Student: The target is the co-chaperonin GroES: MAAISINVSTVKPLGDRVFVKVSPAEEKTAGGILLPDNAKEKPQIGEVVQVGPGKRNDDGTYSPVEVKVGDKVLYSKYAGTDIKLGGDDYVLLTEKDILASVA
The starting design is an antibody Fv: VH: EVQLQQSGAELVKPGSSVKISCKTSGDTSDYYDMNWVKQSHGKSLEWIGNILPYFGITRYNQKFKGKATLTVDKSSSTAYIQLNSLTSEDSAVYYCAREVRFFSSSGRYAMAYWGQGTTLTVSS VL: DIVMTQSPASLSASVGDTVTITCRASEFINNYVTWYQQKQGGSPQLLVYAASNLADAVPSRFSGSGSGTQFSLKINRLQPEDFGTYYCQHEGYSSEAFGGGTKLEIK

Computed backbone of the complex, before any changes:
């Protein structure tokens, strides 16, 4: 199958899915996120580039995801589905895969 | 192009401490784990722990809790392991190894870049 | 904790031979196995990730296979530069495990 040139801005995650770039632009900030010694999740960092509308409620409204485009997020290292677009690497996550965010 | 350069060999006495450095050149991304691995003479590789440099988040093999402390200096792209209360059982080669994520597969990580190793000898 | 059992512990072979090294996981780990090569006096180097994908610049005479609990590294047409020690590794949510290693000696 030949590759299609798809702009990341045209990708619309469904539901509570979040589209994350694995190697975000360098930003040197001192984060203060502490994980317990016995934490079972290995964390990884990425940058949110698209968000879905959230979980659909019974009345047809949406409960929006709690992250927004531009956020740096800690996510479950082995979660998600890898997607390559335009030479860049992304992971498609669900909100539950996101452990924390830094605005 | 990524290279990890470790500090030189150490000969120390029992009961002392040592700090081994691992400097990254080339792509110095803070977004991949830096791992530390022990290799005792004639033996297999043992994972000590890792650090996610962006936030300084550490995880340790339970065997090495209290023995090893992992830190990073992001401004110099240098990771450190400090080993305390040294005994002859701590004599080994210590490696730093940085992971990358591979995206043409199931999104797995592997230690793609390794330092040259630092030999620690603890002798009385 | 997941244990990776590697066999054989050592292996002697001649240049031109085909050799197979195996690694068994103590429980199902999908294809989450990495292979490393360590030449005498050197650092480990990545050979294979995700059980079957060759790392950059690794010769095609190397191949990895397996899934679940059984994994293999195959070296075809063994060359003098291939001797050394080979390690399998699993990295998962709560485990980091290396196999015991296979020392490959050239006759």
């Amino acid at each position: 199958m030949a590759a299609i040139s798809i702009n990341v801005s045209t990708v619309k995650p469904l539901g509570d899915r979040v589209f994350v770039k694995v190697s975000p632009a360098e930003e040197k900030t001192a984060g203060g996120i502490l994980l317990p010694d016995n934490a079972k999740e290995k964390p990884q960092i990425g940058e949110v580039v698209q968000v879905g509308p959230g979980k659909r409620n019974d009345d047809g409204t949406y409960s929006p995801v709690e992250v927004k485009v531009g956020d740096k997020v800690l996510y479950s290292k082995y979660a998600g589905t890898d997607i390559k677009l335009g030479g860049d690497d992304y992971v498609l996550l669900t909100e539950k895969d996101i452990l924390a965010s830094v605005a | 192009e990524v290279q990890l350069q470790q500090s030189g060999a150490e000969l120390v006495k029992p009961g002392s401490s040592v700090k081994i450095s691992c400097k990254t050149s080339g792509d110095t991304s803070d977004y991949y784990d830096m791992n530390w691995v022990k290799q005792s003479h004639g033996k297999s590789l043992e994972w000590i722990g890792n650090i996610l440099p962006y936030f300084g988040i550490t995880r340790y093999n339970q065997k090495f809790k209290g023995k090893a402390t992992l830190t990073v200096d992001k401004s110099s792209s240098t990771a450190y392991i400090q080993l305390n209360s040294l005994t002859s059982e701590d004599s080994a080669v210590y490696y730093c190894a940085r992971e990358v994520r591979f995206f043409s597969s199931s999104g797995r990580y592997a230690m793609a870049y390794w330092g040259q190793g630092t030999t620690l000898t603890v002798s009385s | 904790d997941i244990v990776m059992t590697q066999s054989p512990a050592s292996l002697s072979a001649s240049v031109g031979d085909t050799v197979t090294i195996t690694c068994r996981a103590s429980e199902f780990i999908n294809n989450y196995v990495t292979w490393y090569q360590q030449k005498q006096g050197g650092s480990p180097q990545l050979l294979v990730y995700a059980a079957s994908n060759l790392a950059d610049a690794v010769p095609s005479r190397f191949s990895g296979s397996g899934s679940g609990t059984q994994f293999s590294l195959k070296i075809n047409r063994l060359q003098p530069e291939d001797f050394g020690t080979y390690y399998c590794q699993h990295e998962g949510y709560s485990s980091e495990a290396f196999g015991g290693g296979t020392k490959l000696e050239i006759k």
How does it sit?

Tutor: It has no reliable pose. Every structure and outcome here is computed rather than measured. Numbering is sequential along each chain; antibody residues are marked heavy or light, and unmarked residues belong to GroES.

Student: What does heavy S105G, in CDR-H3, do?

Tutor: The serine has no dependable contacts to describe. Computed binding goes up, making this candidate the baseline for further edits. The glycine forms a backbone-to-backbone hydrogen bond with D82, perhaps because its flexibility lets the loop approach.

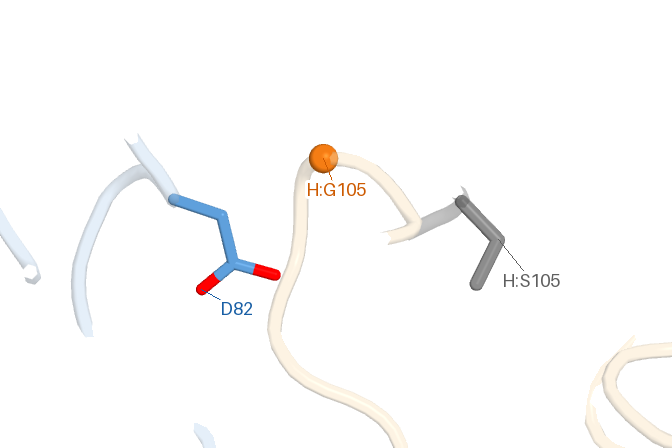
Heavy S105G near D82, with the old side chain gray, the new residue orange and the target blue. The close-ups each come from a single predicted structure, whose polar contacts are dashed; a bond that most other predictions lack is treated as absent in the text.

Student: And heavy Y32D + heavy Y109R + light G92S?

Tutor: Heavy Y32 in CDR-H1 grazes V22, S23 and Q44; heavy Y109 in CDR-H3 rests against Q44, K77 and Y78; light G92's backbone, in CDR-L3, hydrogen-bonds to K42. The candidate is far inferior by the score, with no reliable pose. Replacing a ring with a positive charge beside K77 may contribute.

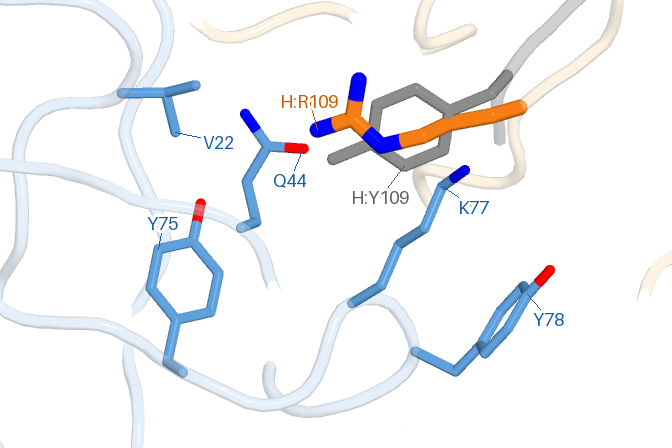
Heavy Y109R with Q44, K77 and Y78.

Student: What about heavy S104Y?

Tutor: This CDR-H3 serine hydrogen-bonds to D82 through its backbone. The edit is predicted to be harmful. Placement becomes uncertain, possibly because a bulky ring crowds the loop.

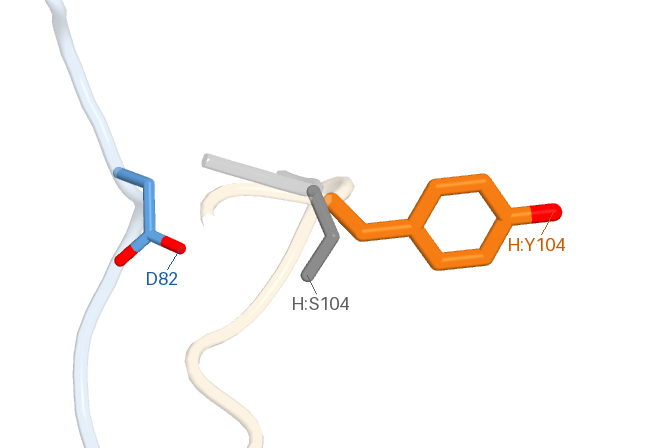
Heavy S104Y beside D82.

Student: Heavy T28S + heavy R101K + heavy Y109F?

Tutor: Heavy T28 in CDR-H1 lacks stable contacts, heavy R101 in CDR-H3 touches V22 and salt-bridges D82, and heavy Y109 meets Q44, K77 and Y78. Computed binding goes down, and the pose is unsettled. Lysine may lack arginine's reach and hydrogen-bonding geometry, though that edit isn't isolated.

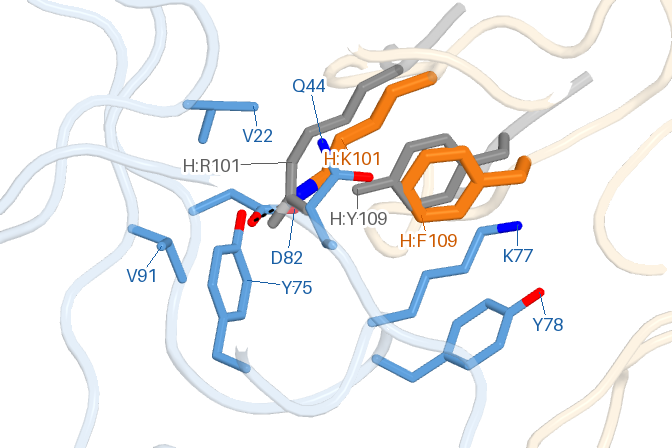
Heavy Y109F and heavy R101K with V22, K77, Y78 and D82.

Student: How does heavy S106Q + light S94F fare?

Tutor: Heavy S106 in CDR-H3 brushes D82; light S94 in CDR-L3 has no consistent partner. This candidate is more likely to bind, by the model, and becomes the baseline. The glutamine skims G80 and D82, the phenylalanine lies against K40, and heavy Y54 gains a hydrogen bond to A25's backbone. Covering lysine's hydrocarbon stem with a ring may help.

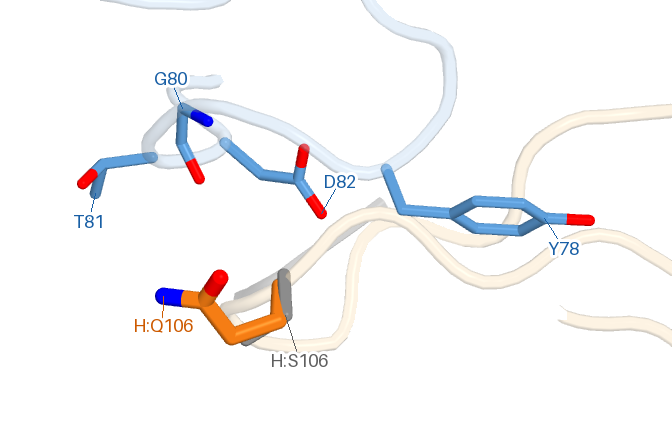
Heavy S106Q with Y78, G80, T81 and D82.

Student: And heavy G56Y + heavy Y109F + light Y32R?

Tutor: Heavy G56 in CDR-H2 makes no lasting contact. Heavy Y109 supplements its packing with a hydrogen bond to K77's backbone, and light Y32 in CDR-L1 touches Y78. The candidate is superior by the score, so all three edits stay. Heavy Y56 covers G31 and G32, heavy F109 keeps the packing without the bond, and light R32 still meets Y78. Glycines leave backbone exposed, which plausibly suits a flat ring.

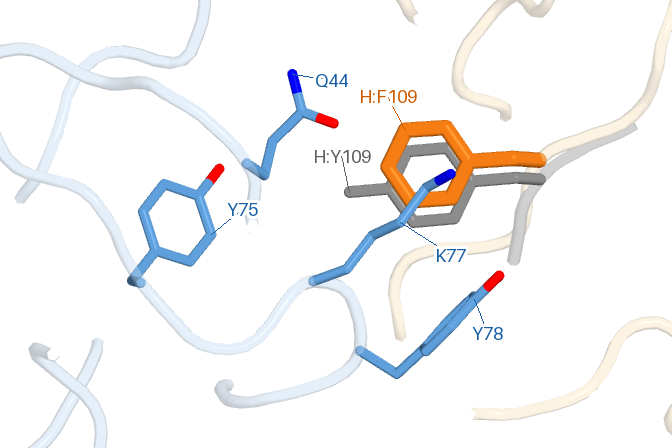
Heavy Y109F with Q44, Y75, K77 and Y78.

Student: What happens with light A51V + light Y93S?

Tutor: Light A51 in CDR-L2 has no regular partner; light Y93 in CDR-L3 pairs backbones with K42 and leans on Y78. Computed binding goes up, giving a new baseline. The valine stays unengaged and the serine only grazes K40 and K42, so the contacts don't explain the gain.

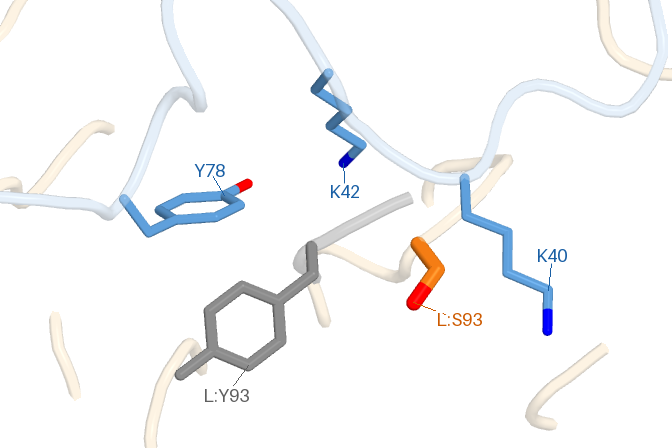
Light Y93S with K40, K42 and Y78.

Student: Heavy F55E + light G92K?

Tutor: Heavy F55 in CDR-H2 nestles among A30, I33, I45, K72 and V102, pairing backbones with I33. Light G92 bonds to K42. The candidate is much less likely to bind, by the model, and lacks a dependable pose. Glutamate probably suits that mostly hydrophobic patch poorly, and lysine may repel K42.

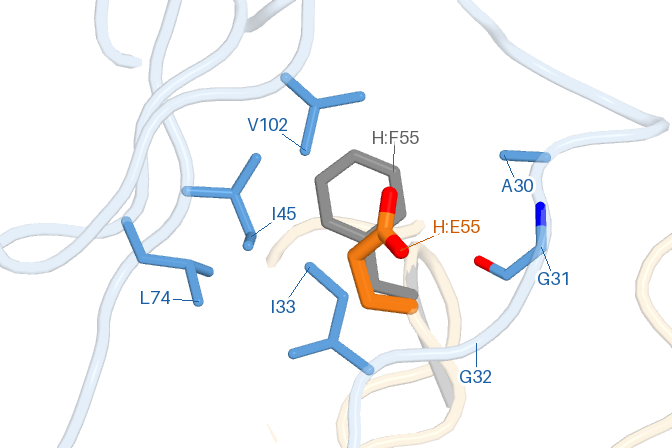
Heavy F55E overlaid on the baseline pose, with A30, I33, I45 and V102.

Student: How about heavy R101Q + heavy F109W?

Tutor: Heavy R101 hydrogen-bonds to Y75 and salt-bridges D82; heavy F109 sits against Q44, K77 and Y78. Computed binding goes down sharply. Tryptophan keeps that packing and bonds to K77's backbone, but glutamine offers D82 only a hydrogen bond, and heavy G105 loses its own. The missing charge is a plausible cause, as is the larger ring.

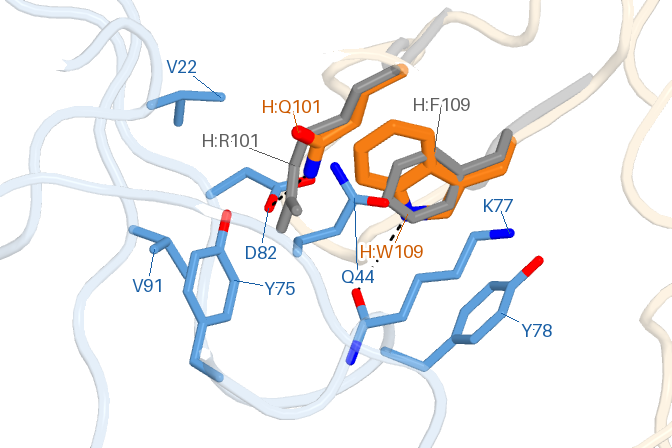
Heavy F109W and heavy R101Q with Y75, K77, Y78 and D82.

Student: And heavy Y32F + heavy F102E + light G92S?

Tutor: Heavy Y32 skims V22 and Q44, heavy F102 in CDR-H3 skims D82, and light G92 bonds to K42. The candidate is inferior by the score. Light S92 preserves that bond, but heavy F32 disengages and heavy S104 loses its bond to D82. Glutamate near that aspartate may disturb the loop.

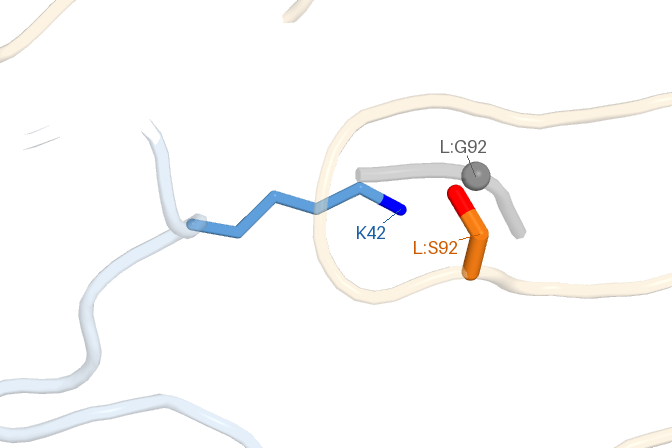
Light G92S beside K42.

Student: What of heavy Y31G + heavy F55N + light S93R?

Tutor: Heavy Y31 in CDR-H1 lies along V22, S23 and P24, heavy F55 occupies the hydrophobic patch, and light S93 brushes K40 and K42. The combination is predicted to be very harmful. No clear pose emerges, probably because two packing rings vanish, although arginine near lysines could also hurt.

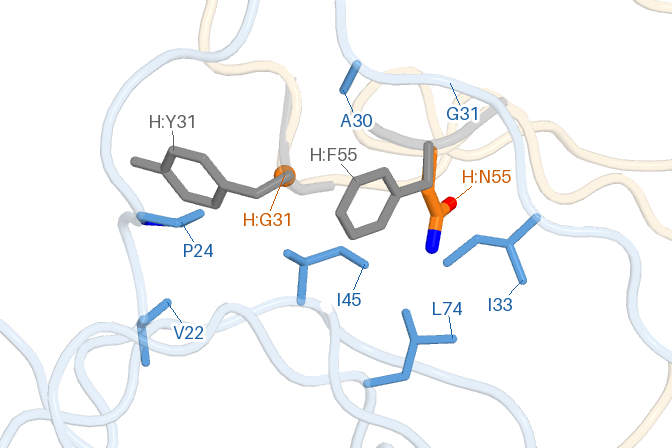
Heavy F55N and heavy Y31G overlaid on the baseline pose, with V22, P24, I33 and I45.

Student: Heavy F103Y + heavy F109L + light R32K?

Tutor: Heavy F103 in CDR-H3 contacts V22, D82, K84 and D89, while heavy F109 and light R32 share Y78. This candidate is far less likely to bind, by the model. Its uncertain placement obscures the cause; the added hydroxyl and the lost ring are both suspects.

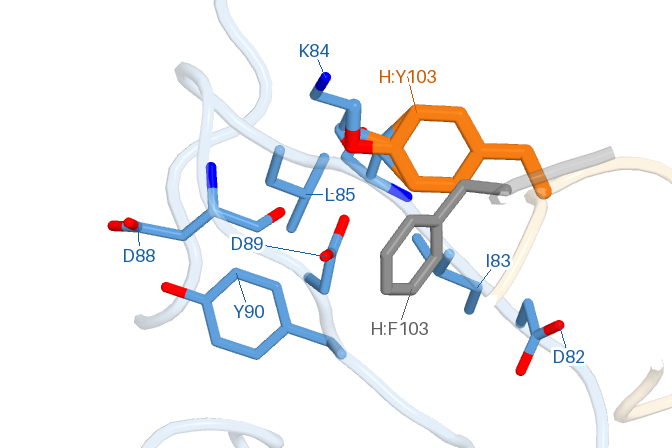
Heavy F103Y with D82, K84 and D89.

Student: What does heavy Y56G + light S93Y do?

Tutor: Heavy Y56 covers G31 and G32; light S93 lightly touches K40 and K42. With these starting residues restored, computed binding goes down steeply. Light Y93 rests on K40, but heavy G56 has no stable contact, suggesting that covering the target's glycines matters.

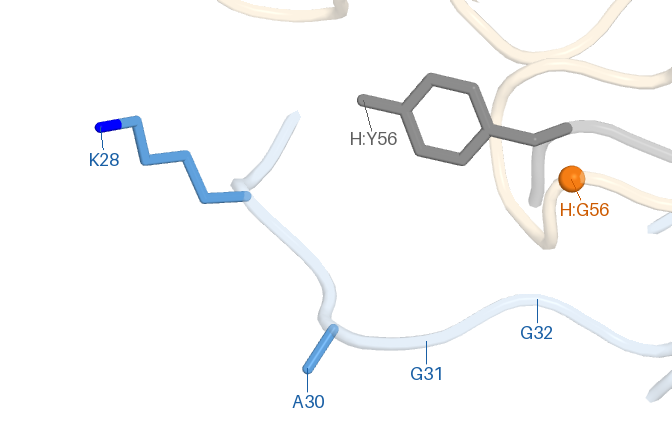
Heavy Y56G with A30, G31 and G32.

Student: And heavy D30T + heavy Y32N + light R32K?

Tutor: Heavy D30 in CDR-H1 lacks a steady partner, heavy Y32 grazes V22 and Q44, and light R32 meets Y78. The candidate is inferior by the score. Lysine still reaches Y78, but neither new heavy residue engages. Heavy Y31 loses its packing against V22, which might contribute.

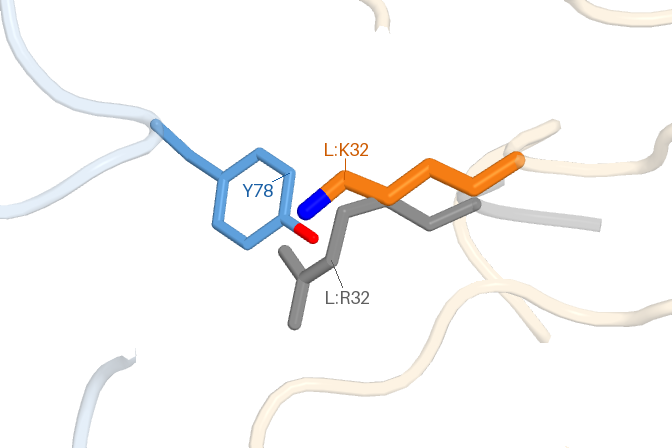
Light R32K beside Y78.

Student: And heavy D30T + heavy Y32L + heavy F55Y?

Tutor: The first two start as before, and heavy F55 sits in the patch around I33. The combination is predicted to be helpful and becomes the baseline. Heavy T30 hydrogen-bonds to E26, heavy L32 has no lasting contact, and heavy Y55 keeps most of the packing while hydrogen-bonding to E27. Neutral hydroxyls plausibly suit this acidic stretch, though no edit earns sole credit.

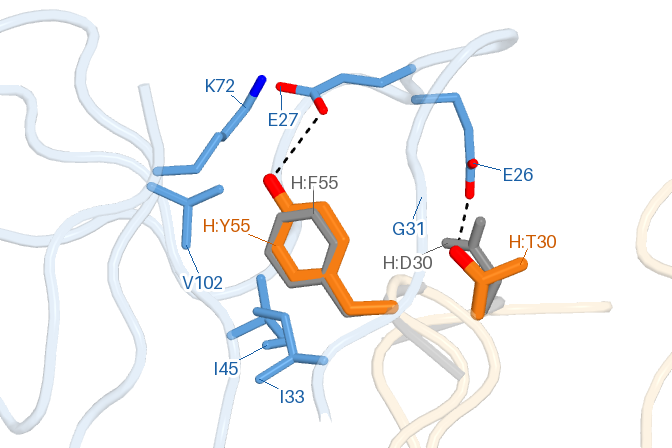
Heavy F55Y and heavy D30T with E26, E27, I33 and I45.

Student: How does heavy R59N + heavy F103Y fare?

Tutor: Heavy R59 in CDR-H2 lies against K42, and heavy F103 against V22, D82 and D89. The candidate is far inferior by the score. Asparagine scarcely reaches K42, tyrosine keeps the ring's partners, and heavy Y31 loses V22 and Q44. Lost packing may outweigh the salt bridges gained elsewhere.

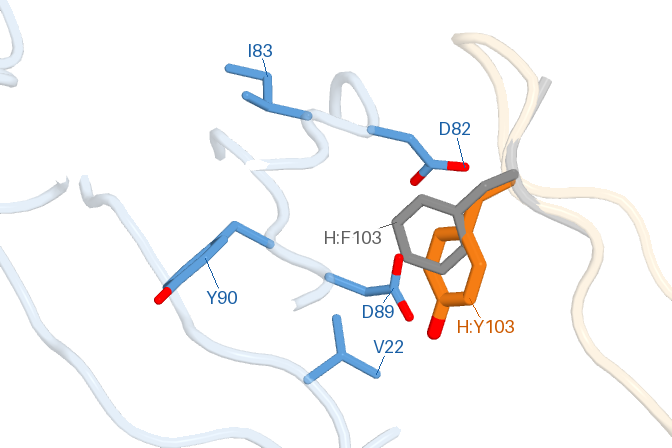
Heavy F103Y with V22, D82 and D89.

Student: Heavy Y54H + heavy S104D?

Tutor: Heavy Y54 in CDR-H2 spans P24 through E27 and I45, bonding to A25's backbone; heavy S104 bonds to D82. Computed binding goes down. Histidine hydrogen-bonds to E26 but gives up P24 and A25, while the aspartate sits close to D82, where repulsion is likely.

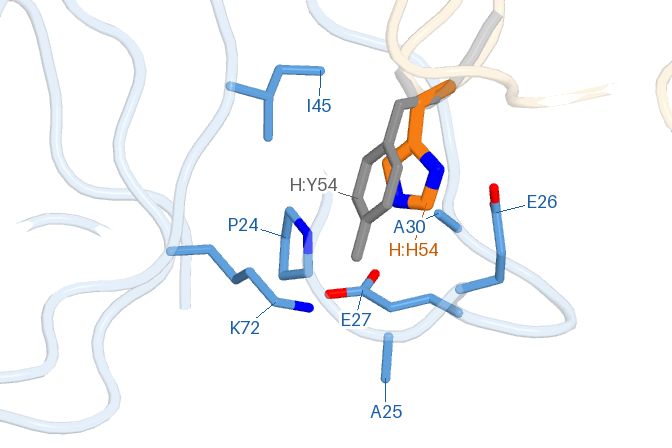
Heavy Y54H with P24, A25, E26, E27 and I45.

Student: What about heavy D33E + heavy F102G?

Tutor: Heavy D33 in CDR-H1 salt-bridges K77, and heavy F102 brushes D82. The pair is predicted to be strongly harmful, leaving no trustworthy pose. The longer acid may misalign the bridge, or glycine may loosen CDR-H3 here.

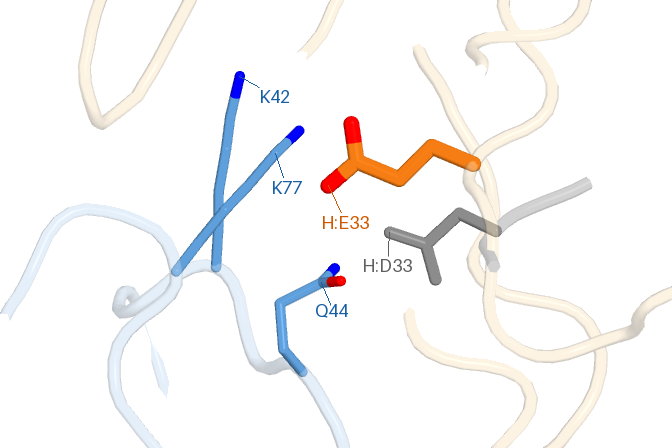
Heavy D33E with K42, Q44 and K77.

Student: Which design is best overall?

Tutor: The baseline carrying heavy D30T + Y32L + F55Y + G56Y + S105G + S106Q + Y109F and light Y32R + A51V + Y93S + S94F. It is far more likely to bind than the start, by the model, with a confidently predicted interface: VH: EVQLQQSGAELVKPGSSVKISCKTSGDTSTYLDMNWVKQSHGKSLEWIGNILPYYYITRYNQKFKGKATLTVDKSSSTAYIQLNSLTSEDSAVYYCAREVRFFSGQGRFAMAYWGQGTTLTVSS VL: DIVMTQSPASLSASVGDTVTITCRASEFINNRVTWYQQKQGGSPQLLVYAVSNLADAVPSRFSGSGSGTQFSLKINRLQPEDFGTYYCQHEGSFSEAFGGGTKLEIK

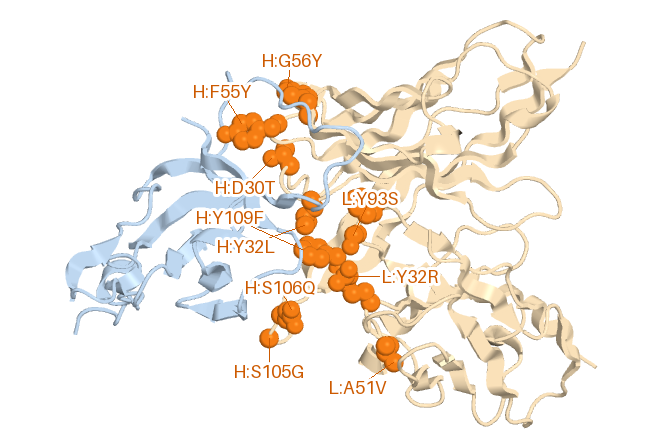
The final complex, with GroES pale blue, the antibody pale orange and changed side chains as orange spheres.

Student: What does GroES want from a binder?

Tutor: The predictions favor aromatic packing: heavy Y31 and heavy Y54 along V22 to E27, heavy Y55 against I33 and I45, heavy Y56 over the glycines, heavy F103 by V22, heavy F109 against Y78, and light F94 on K40. Heavy I57 adds hydrophobic contact around L35, while hydroxyls on heavy T30 and heavy Y55 meet E26 and E27.

They also favor complementary charges: heavy R101 with D82, heavy D33 and heavy E99 with K77, and light E96 with K42. Heavy residues 104 to 106 hold D82 through their backbone, apparently best with small residues at the first two positions.

Most edits come in groups, so individual preferences remain inferences. Still, the predictions argue against acids near D82, bulk at heavy 104, shortening heavy R59, and replacing the packing rings with small or charged residues.